The binder covers a largely helical patch on the DUF6985 domain-containing protein from Aquimarina, where aromatic and aliphatic side chains lie beside several acidic ones. All structures and binding outcomes here were computed, not measured.

Target sequence: MKLKTLGVLKQDIGNLPLEKDWITAKPIATPFFDHKEISYRLDCTEVSGMDPIRVDQVLSDFMNINESVKIEAAKRAFENWITFNDAVGYLETIETYQTASNKPAWMVSALEQMLPLLNLTESKKVWEYITPIEIVITKDRHQRDEDIYIQILCNCLWQEEHGLQFILKEGNELIRVSDQDGNLF

Starting minibinder, 71 residues: MAEKETTLDKALDALDELVEKLEAGDADGSEEDLQLLFRFLRRHAAYFRSNGRPPSRSFRRRFRRLLRRFR

Predicted structure:
């Protein structure tokens, strides 16, 4: 399979012969992440029979996305960090570790990797803690709309268990920033 | 990609070890460290509950088991 935006895609030979997503043969430079090369996936379970012209248009809009959308994404990711920290007291615990004269082995082992979060002081810095892993092109199976969604799956330092995701409707409208909970909405 | 041990995994491992030391009467066990570890883990569990996403089955099982052993 070939798209104008992504070039050659190959079938992902998974464990199940019924589920054959298309994945990019090579990672694709992605302007949203400062041209970092990221793997793309067409979710065949949700997007069986998708028009390649429609997919190319959505991806073209994503590749030309307005910088204001990235600024809003950073703001919402930063709000996710603040909500997490307020609930679990991460900075409070890290500060206790830093000021302790006698550091318990568990604090060194578990908390040292989290020390960089002390520098996450404003929204534009979130990108230093977020690593995009894969970009999924999918549709909402529950609402029967025809909109195509870009789902950006990321590793995230403060969301170790579930990661972070950014959901863009039709390639250019940011609708959600959340932990990866299996939902577009 | 090898599975990376999370901060919560390390905290649970440390709690397991500390509970064993305290139950054995080992002088190296610290009740202050125990309280910090319990608080850290309880706040994470509460965060996951409030977001409608329970922590992993393994985390819930391990943490519940430890709570029963200690008190």
């Amino acid at each position: 399979m070939k798209l104008k935006t992504l070039g050659v895609l190959k079938q992902d030979i998974g464990n199940l012969p019924l589920e054959k997503d298309w994945i990019t043969a090579k990672p694709i430079a992605t302007p949203f992440f400062d041209h970092k090369e990221i793997s793309y996936r067409l979710d065949c379970t949700e997007v069986s029979g998708m028009d390649p012209i429609r997919v190319d248009q959505v991806l073209s809009d994503f590749m030309n996305i307005n910088e204001s959308v990235k600024i809003e994404a950073a703001k919402r990711a930063f709000e996710n960090w603040i909500t997490f920290n307020d609930a679990v007291g991460y900075l409070e615990t890290i500060e206790t570790y830093q000021t302790a004269s006698n550091k318990p082995a568990w604090m060194v082992s578990a908390l040292e990797q989290m020390l960089p979060l002390l520098n996450l002081t404003e929204s534009k810095k979130v990108w230093e803690y977020i690593t995009p892993i894969e970009i999924v092109i999918t549709k909402d199976r529950h609402q029967r709309d025809e909109d195509i969604y870009i789902q950006i799956l990321c590793n995230c330092l403060w969301q170790e268990e579930h990661g972070l995701q950014f959901i863009l409707k039709e390639g250019n409208e940011l609708i959600r920033v959340s932990d990866q909970d299996g939902n577009l909405f | 990609m090898a599975e990376k041990e999370t901060t919560l995994d390390k905290a649970l491992d440390a709690l397991d070890e500390l509970v064993e030391k305290l139950e054995a009467g080992d002088a190296d066990g610290s009740e202050e460290d125990l309280q910090l570890l319990f608080r850290f883990l309880r706040r994470h569990a509460a965060y996951f509950r409030s977001n409608g996403r329970p922590p992993s089955r393994s985390f819930r099982r391990r943490f519940r088991r430890l709570l029963r052993r200690f008190r």

In the starting model, the binder's second helix laid Phe40, His44 and Tyr47 across the target's Phe84, Val88 and Tyr90. From the first helix, Thr7 hydrogen-bonded to the target's Gln113 and Glu160. This design was the first running best.

## Variant 1: F40M/Y47T

If tested, F40M/Y47T would be expected to come out far behind the running best. Binder Phe40 had rested on the target's Tyr90, Thr93 and Leu111, while Tyr47 covered Phe84, Ala87 and Val88 and hydrogen-bonded to Gln159. The variant could not be placed reliably. Losing both rings probably stripped away much nonpolar contact, though neither substitution was tried alone.

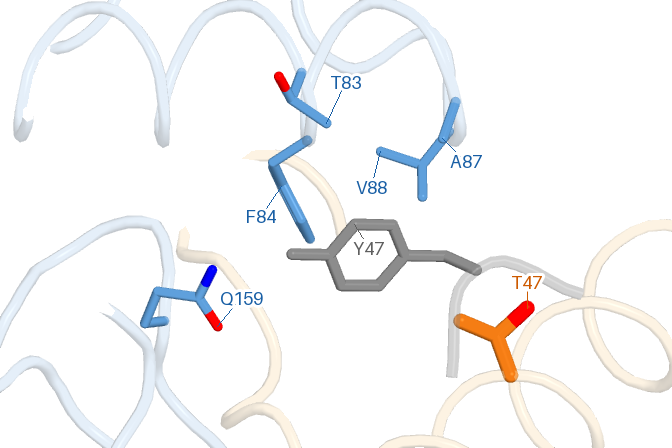
Y47T overlaid on the earlier pose, with the old side chain gray, the new one orange, and target residues including Phe84, Val88 and Gln159 blue. Throughout, dashed lines are the polar contacts of just the one model drawn; the discussion ignores those that don't recur across predictions.

## Variant 2: L36A/L37Q/H44D

For L36A/L37Q/H44D, predicted affinity declined sharply, and no convincing complex emerged. On the binder's second helix, Leu37 had leaned on the target's Trp106, Leu36 had grazed it, and His44 had sat against Phe84, Val88 and Tyr90. Burying a charged aspartate there looks costly, but the other two changes may share the blame.

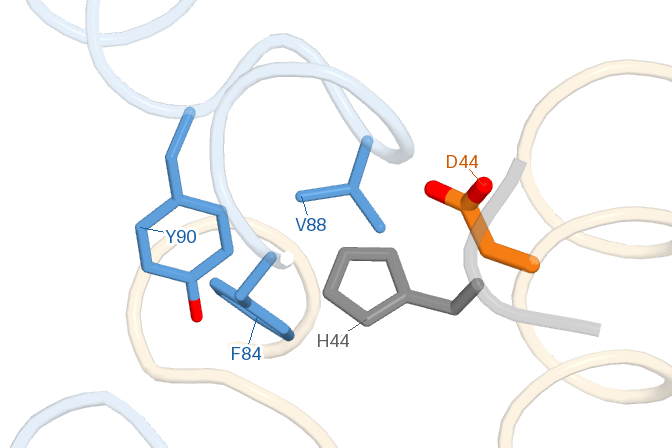
H44D overlaid on the earlier pose, beside target Phe84, Val88 and Tyr90.

## Variant 3: E17R/F48L

The prediction for E17R/F48L against this target was favorable, making it the running best. Glu17, on the binder's first helix, had lacked a steady partner, whereas arginine lay against the target's Trp106, plausibly pairing its positive charge with the aromatic ring. Binder Leu48 kept the phenylalanine's contact with target Glu161 but let go of His162. Either change could have supplied the gain.

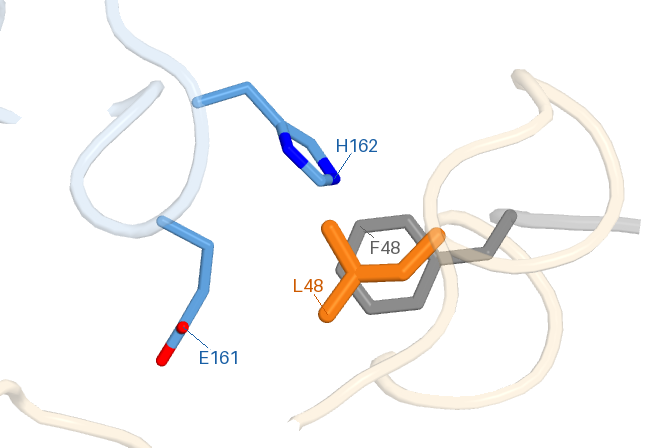
F48L beside target Glu161 and His162.

## Variant 4: R39Y

Placed in the running best, R39Y seemed strongly unfavorable to predicted binding. Arg39, on the binder's second helix, had formed a salt bridge with the target's Glu92. Tyrosine cannot replace that charge, which may be why the variant found no dependable binding position.

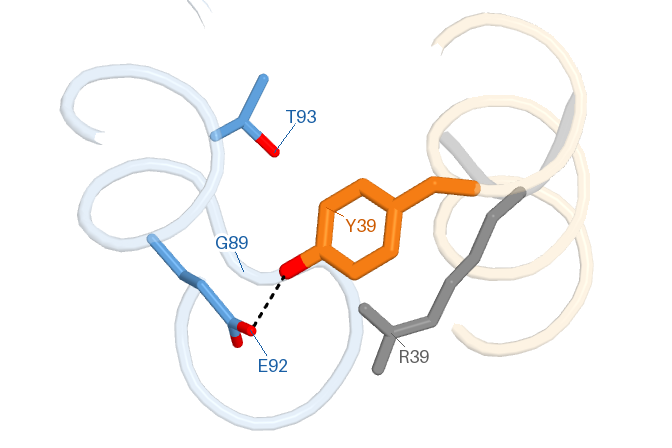
R39Y near target Gly89, Glu92 and Thr93.

## Variant 5: K4M

My guess, going by the prediction, is that K4M weakened binding. Lys4, in the binder's opening loop, had only brushed the target's Gln113, and methionine made no lasting contact. So small a difference doesn't explain the decline.

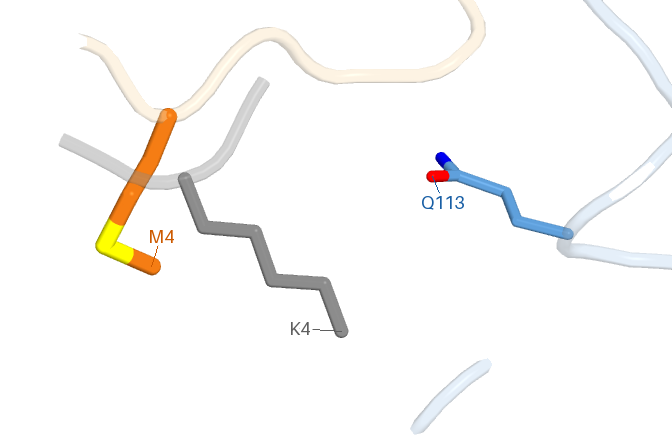
K4M near target Gln113.

## Variant 6: D28T/N51D

D28T/N51D was predicted to finish far behind the running best. Asp28, in the loop between the binder's first two helices, had rested on the target's Pro104, and Asn51 had just reached the target's Asp179. The variant had no trustworthy placement. I suspect repulsion between the new aspartate and Asp179, though the loop change could also have mattered.

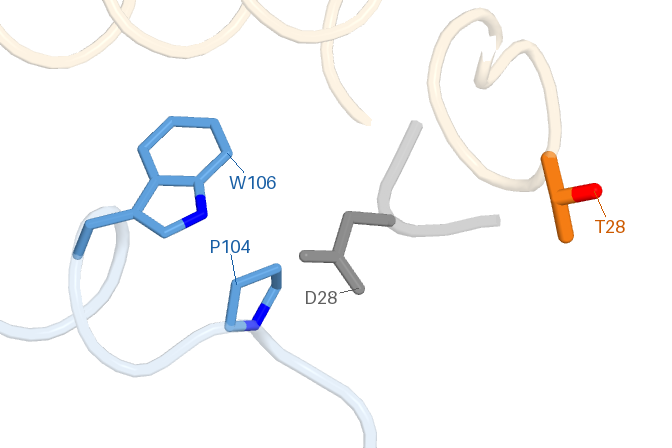
D28T overlaid on the earlier pose, near target Pro104 and Trp106.

## Variant 7: L8R

For L8R, computed affinity fell steeply. Leu8, on the binder's first helix, had only skimmed the target's Glu160 and Glu161. Arginine might look suited to those acids, yet no reliable complex formed. The contacts don't account for this; perhaps leucine supports the binder's own fold.

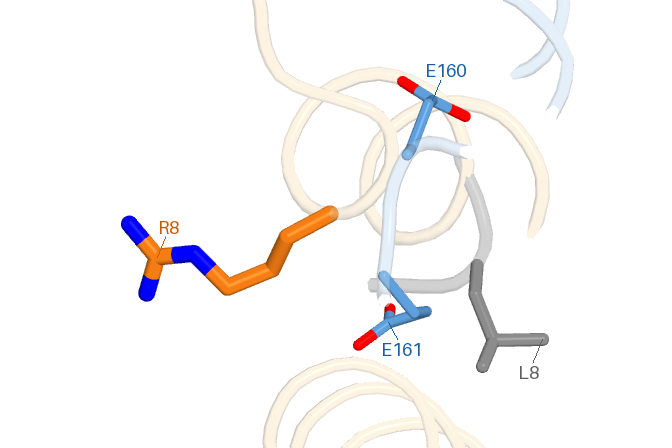
L8R overlaid on the earlier pose, near target Glu160 and Glu161.

## Variant 8: L8Y/R17S/L37V

The modelled verdict on L8Y/R17S/L37V was strongly unfavorable, with no clear binding position. Besides replacing Leu8 again, it shortened binder Arg17, which had lain on the target's Trp106, and Leu37, which by now touched Tyr97 and Met107. The smaller side chains may have fallen short of those partners, but the three effects cannot be separated.

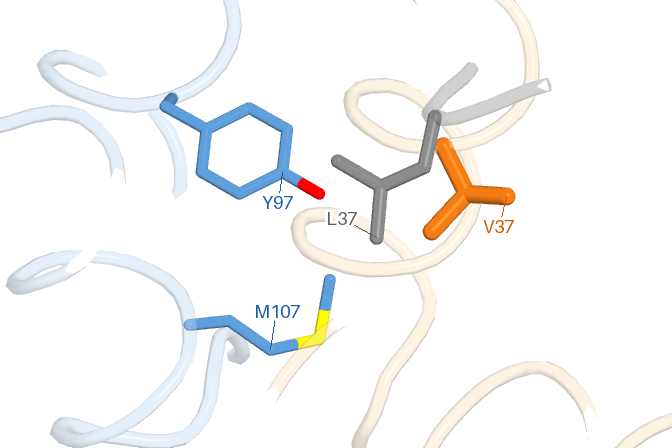
L37V overlaid on the earlier pose, beside target Tyr97 and Met107.

## Variant 9: N51R

N51R appeared favorable to predicted binding and joined the running best. At the end of the binder's second helix, asparagine had hardly met the target's Asp179, while arginine formed salt bridges with both Asp179 and Asp181. Those attractions presumably outweighed the like charge of the target's nearby Arg176 and a backbone hydrogen bond to Gln180 that binder Arg53 gave up.

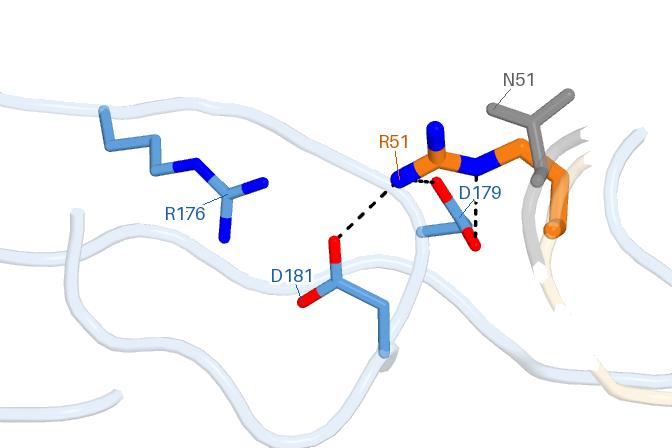
N51R among target Arg176, Asp179 and Asp181.

## Variant 10: T7E

My reading of the prediction is that T7E greatly weakened binding. Binder Thr7 had nestled against the target's Tyr90 and Met114 while hydrogen-bonding to Gln113 and Glu160. With glutamate, no credible complex was found. A longer, negative side chain probably fits this niche poorly and repels Glu160.

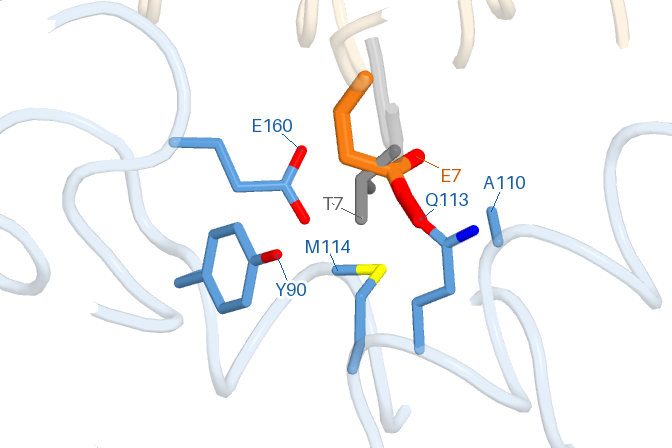
T7E near target Tyr90, Gln113, Met114 and Glu160.

## Variant 11: R53L

In a test, R53L would be expected to trail the running best. Arg53, in the loop after the binder's second helix, had rested on the target's His162. Leucine kept that contact, added a backbone hydrogen bond to it and touched Asp181. The decline may reflect losing a positive charge near acidic residues, or the loss elsewhere of binder Asp28's hydrogen bond to target Trp106.

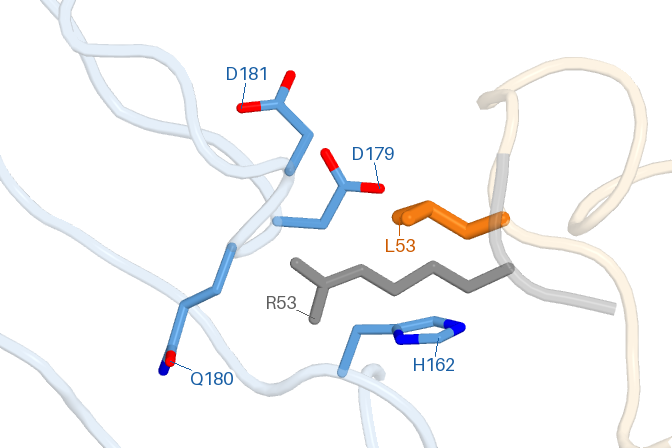
R53L near target His162, Asp179 and Asp181.

## Variant 12: D33L

For D33L, predicted affinity improved, and the substitution was carried forward. Asp33, early in the binder's second helix, had paired with the target's Lys103 and touched Met107. Leucine traded the salt bridge for packing against Tyr97 and Ala100 as well as Met107, suggesting that this spot prefers a nonpolar side chain. Binder Ala27 and Gly29 also gained backbone hydrogen bonds to target Asn102.

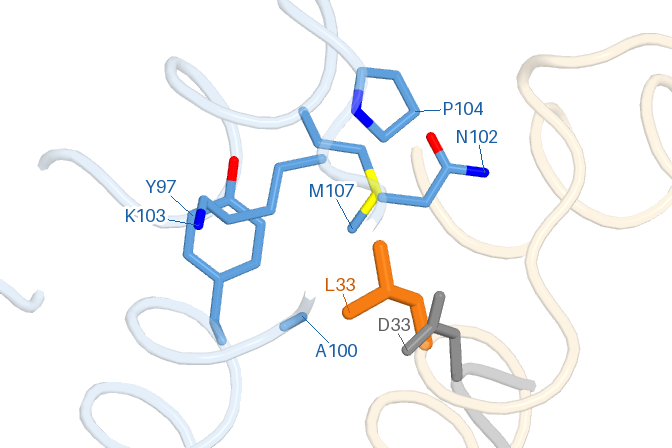
D33L among target Tyr97, Ala100, Lys103 and Met107.

## Variant 13: L48F

The computed effect of L48F against this target was strongly unfavorable. Restoring the binder's original phenylalanine regained contact with the target's His162 alongside Glu161. Elsewhere, a few contacts appeared, but binder Thr7 and Ala27 lost hydrogen bonds to Tyr90 and Asn102, and Asp28 left Pro104. The bulkier ring may have shifted how the whole binder sat.

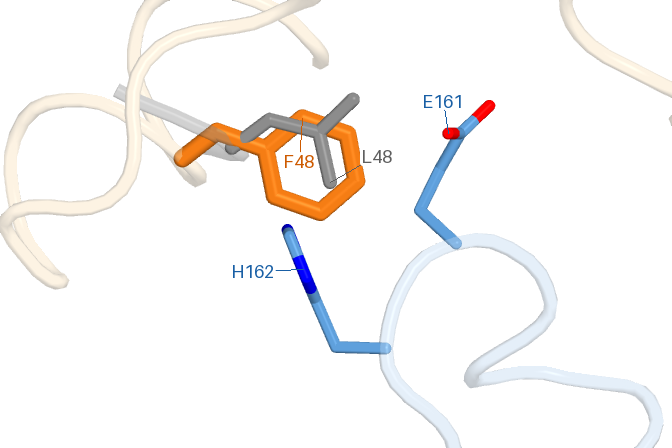
L48F beside target Glu161 and His162.

## Variant 14: E5K/S30D/L36A

E5K/S30D/L36A seemed favorable to modelled binding and became the running best. In the binder's loops, position 5 lost a faint contact with target Gln113, and position 30 went from grazing Asn102 to grazing Ala100 and Ser101. Binder Leu36 had touched Thr93, Thr96 and Tyr97, while alanine kept only Thr96.

Binder Ala14, Lys21 and Leu33 gained contacts with the target's Leu111, Trp106 and Thr96, respectively. A smaller residue 36 may have let the helices settle, but no single substitution can be credited.

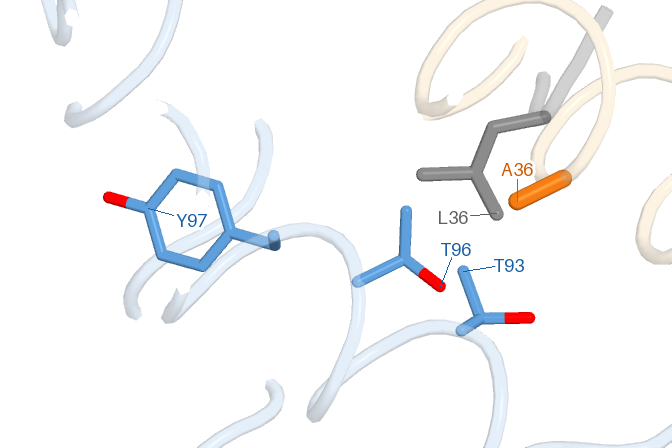
L36A beside target Thr93, Thr96 and Tyr97.

## Variant 15: R17H

My guess from the model is that R17H weakened binding. At binder position 17, both side chains lay against the target's Trp106, so the contacts alone don't explain it. Histidine is shorter and mostly neutral, and may engage the ring less well.

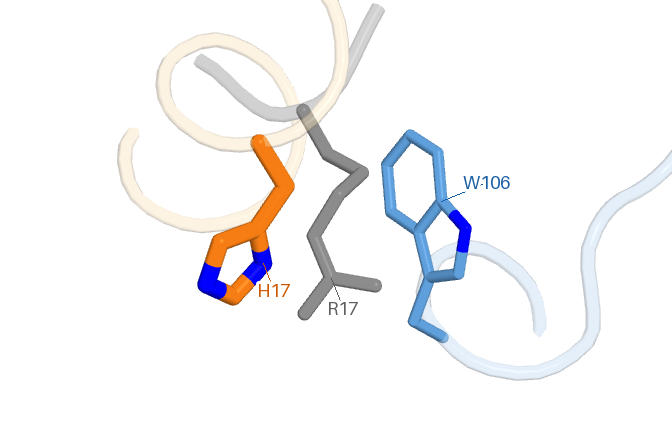
R17H beside target Trp106.

## The overall best and what the target wants

Variant 14 was the overall best, predicted to bind far better than the start. It carried E5K/E17R/S30D/D33L/L36A/F48L/N51R.

Final sequence: MAEKKTTLDKALDALDRLVEKLEAGDADGDEELLQALFRFLRRHAAYLRSRGRPPSRSFRRRFRRLLRRFR

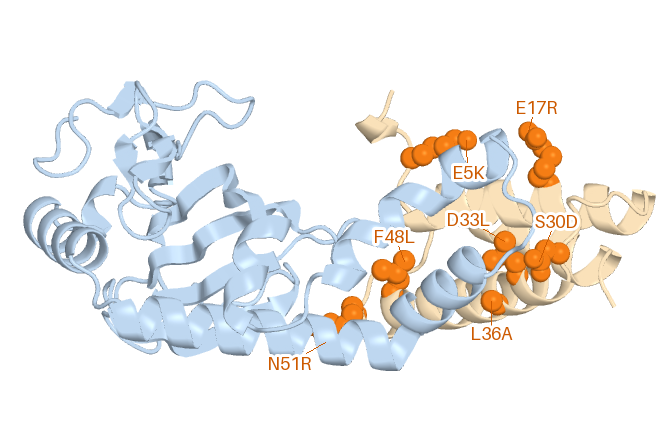
The final complex, with the target pale blue, the binder pale orange, and side chains that differ from the start as orange spheres.

The predictions favored keeping the binder's Phe40, His44 and Tyr47 rings over the target's nonpolar center, although these were only changed in combinations. Single substitutions supported small, polar Thr7 by the target's Glu160, leucine over aspartate at binder position 33, and leucine over phenylalanine at 48. Around that center, they favored binder arginines: 17 on the target's Trp106, 39 at Glu92, 51 at Asp179 and Asp181, and 53 by His162.

The predictions argued against putting acids next to the target's acids, removing those arginines, or assuming that lightly contacting binder residues such as Lys4 and Leu8 are free to change.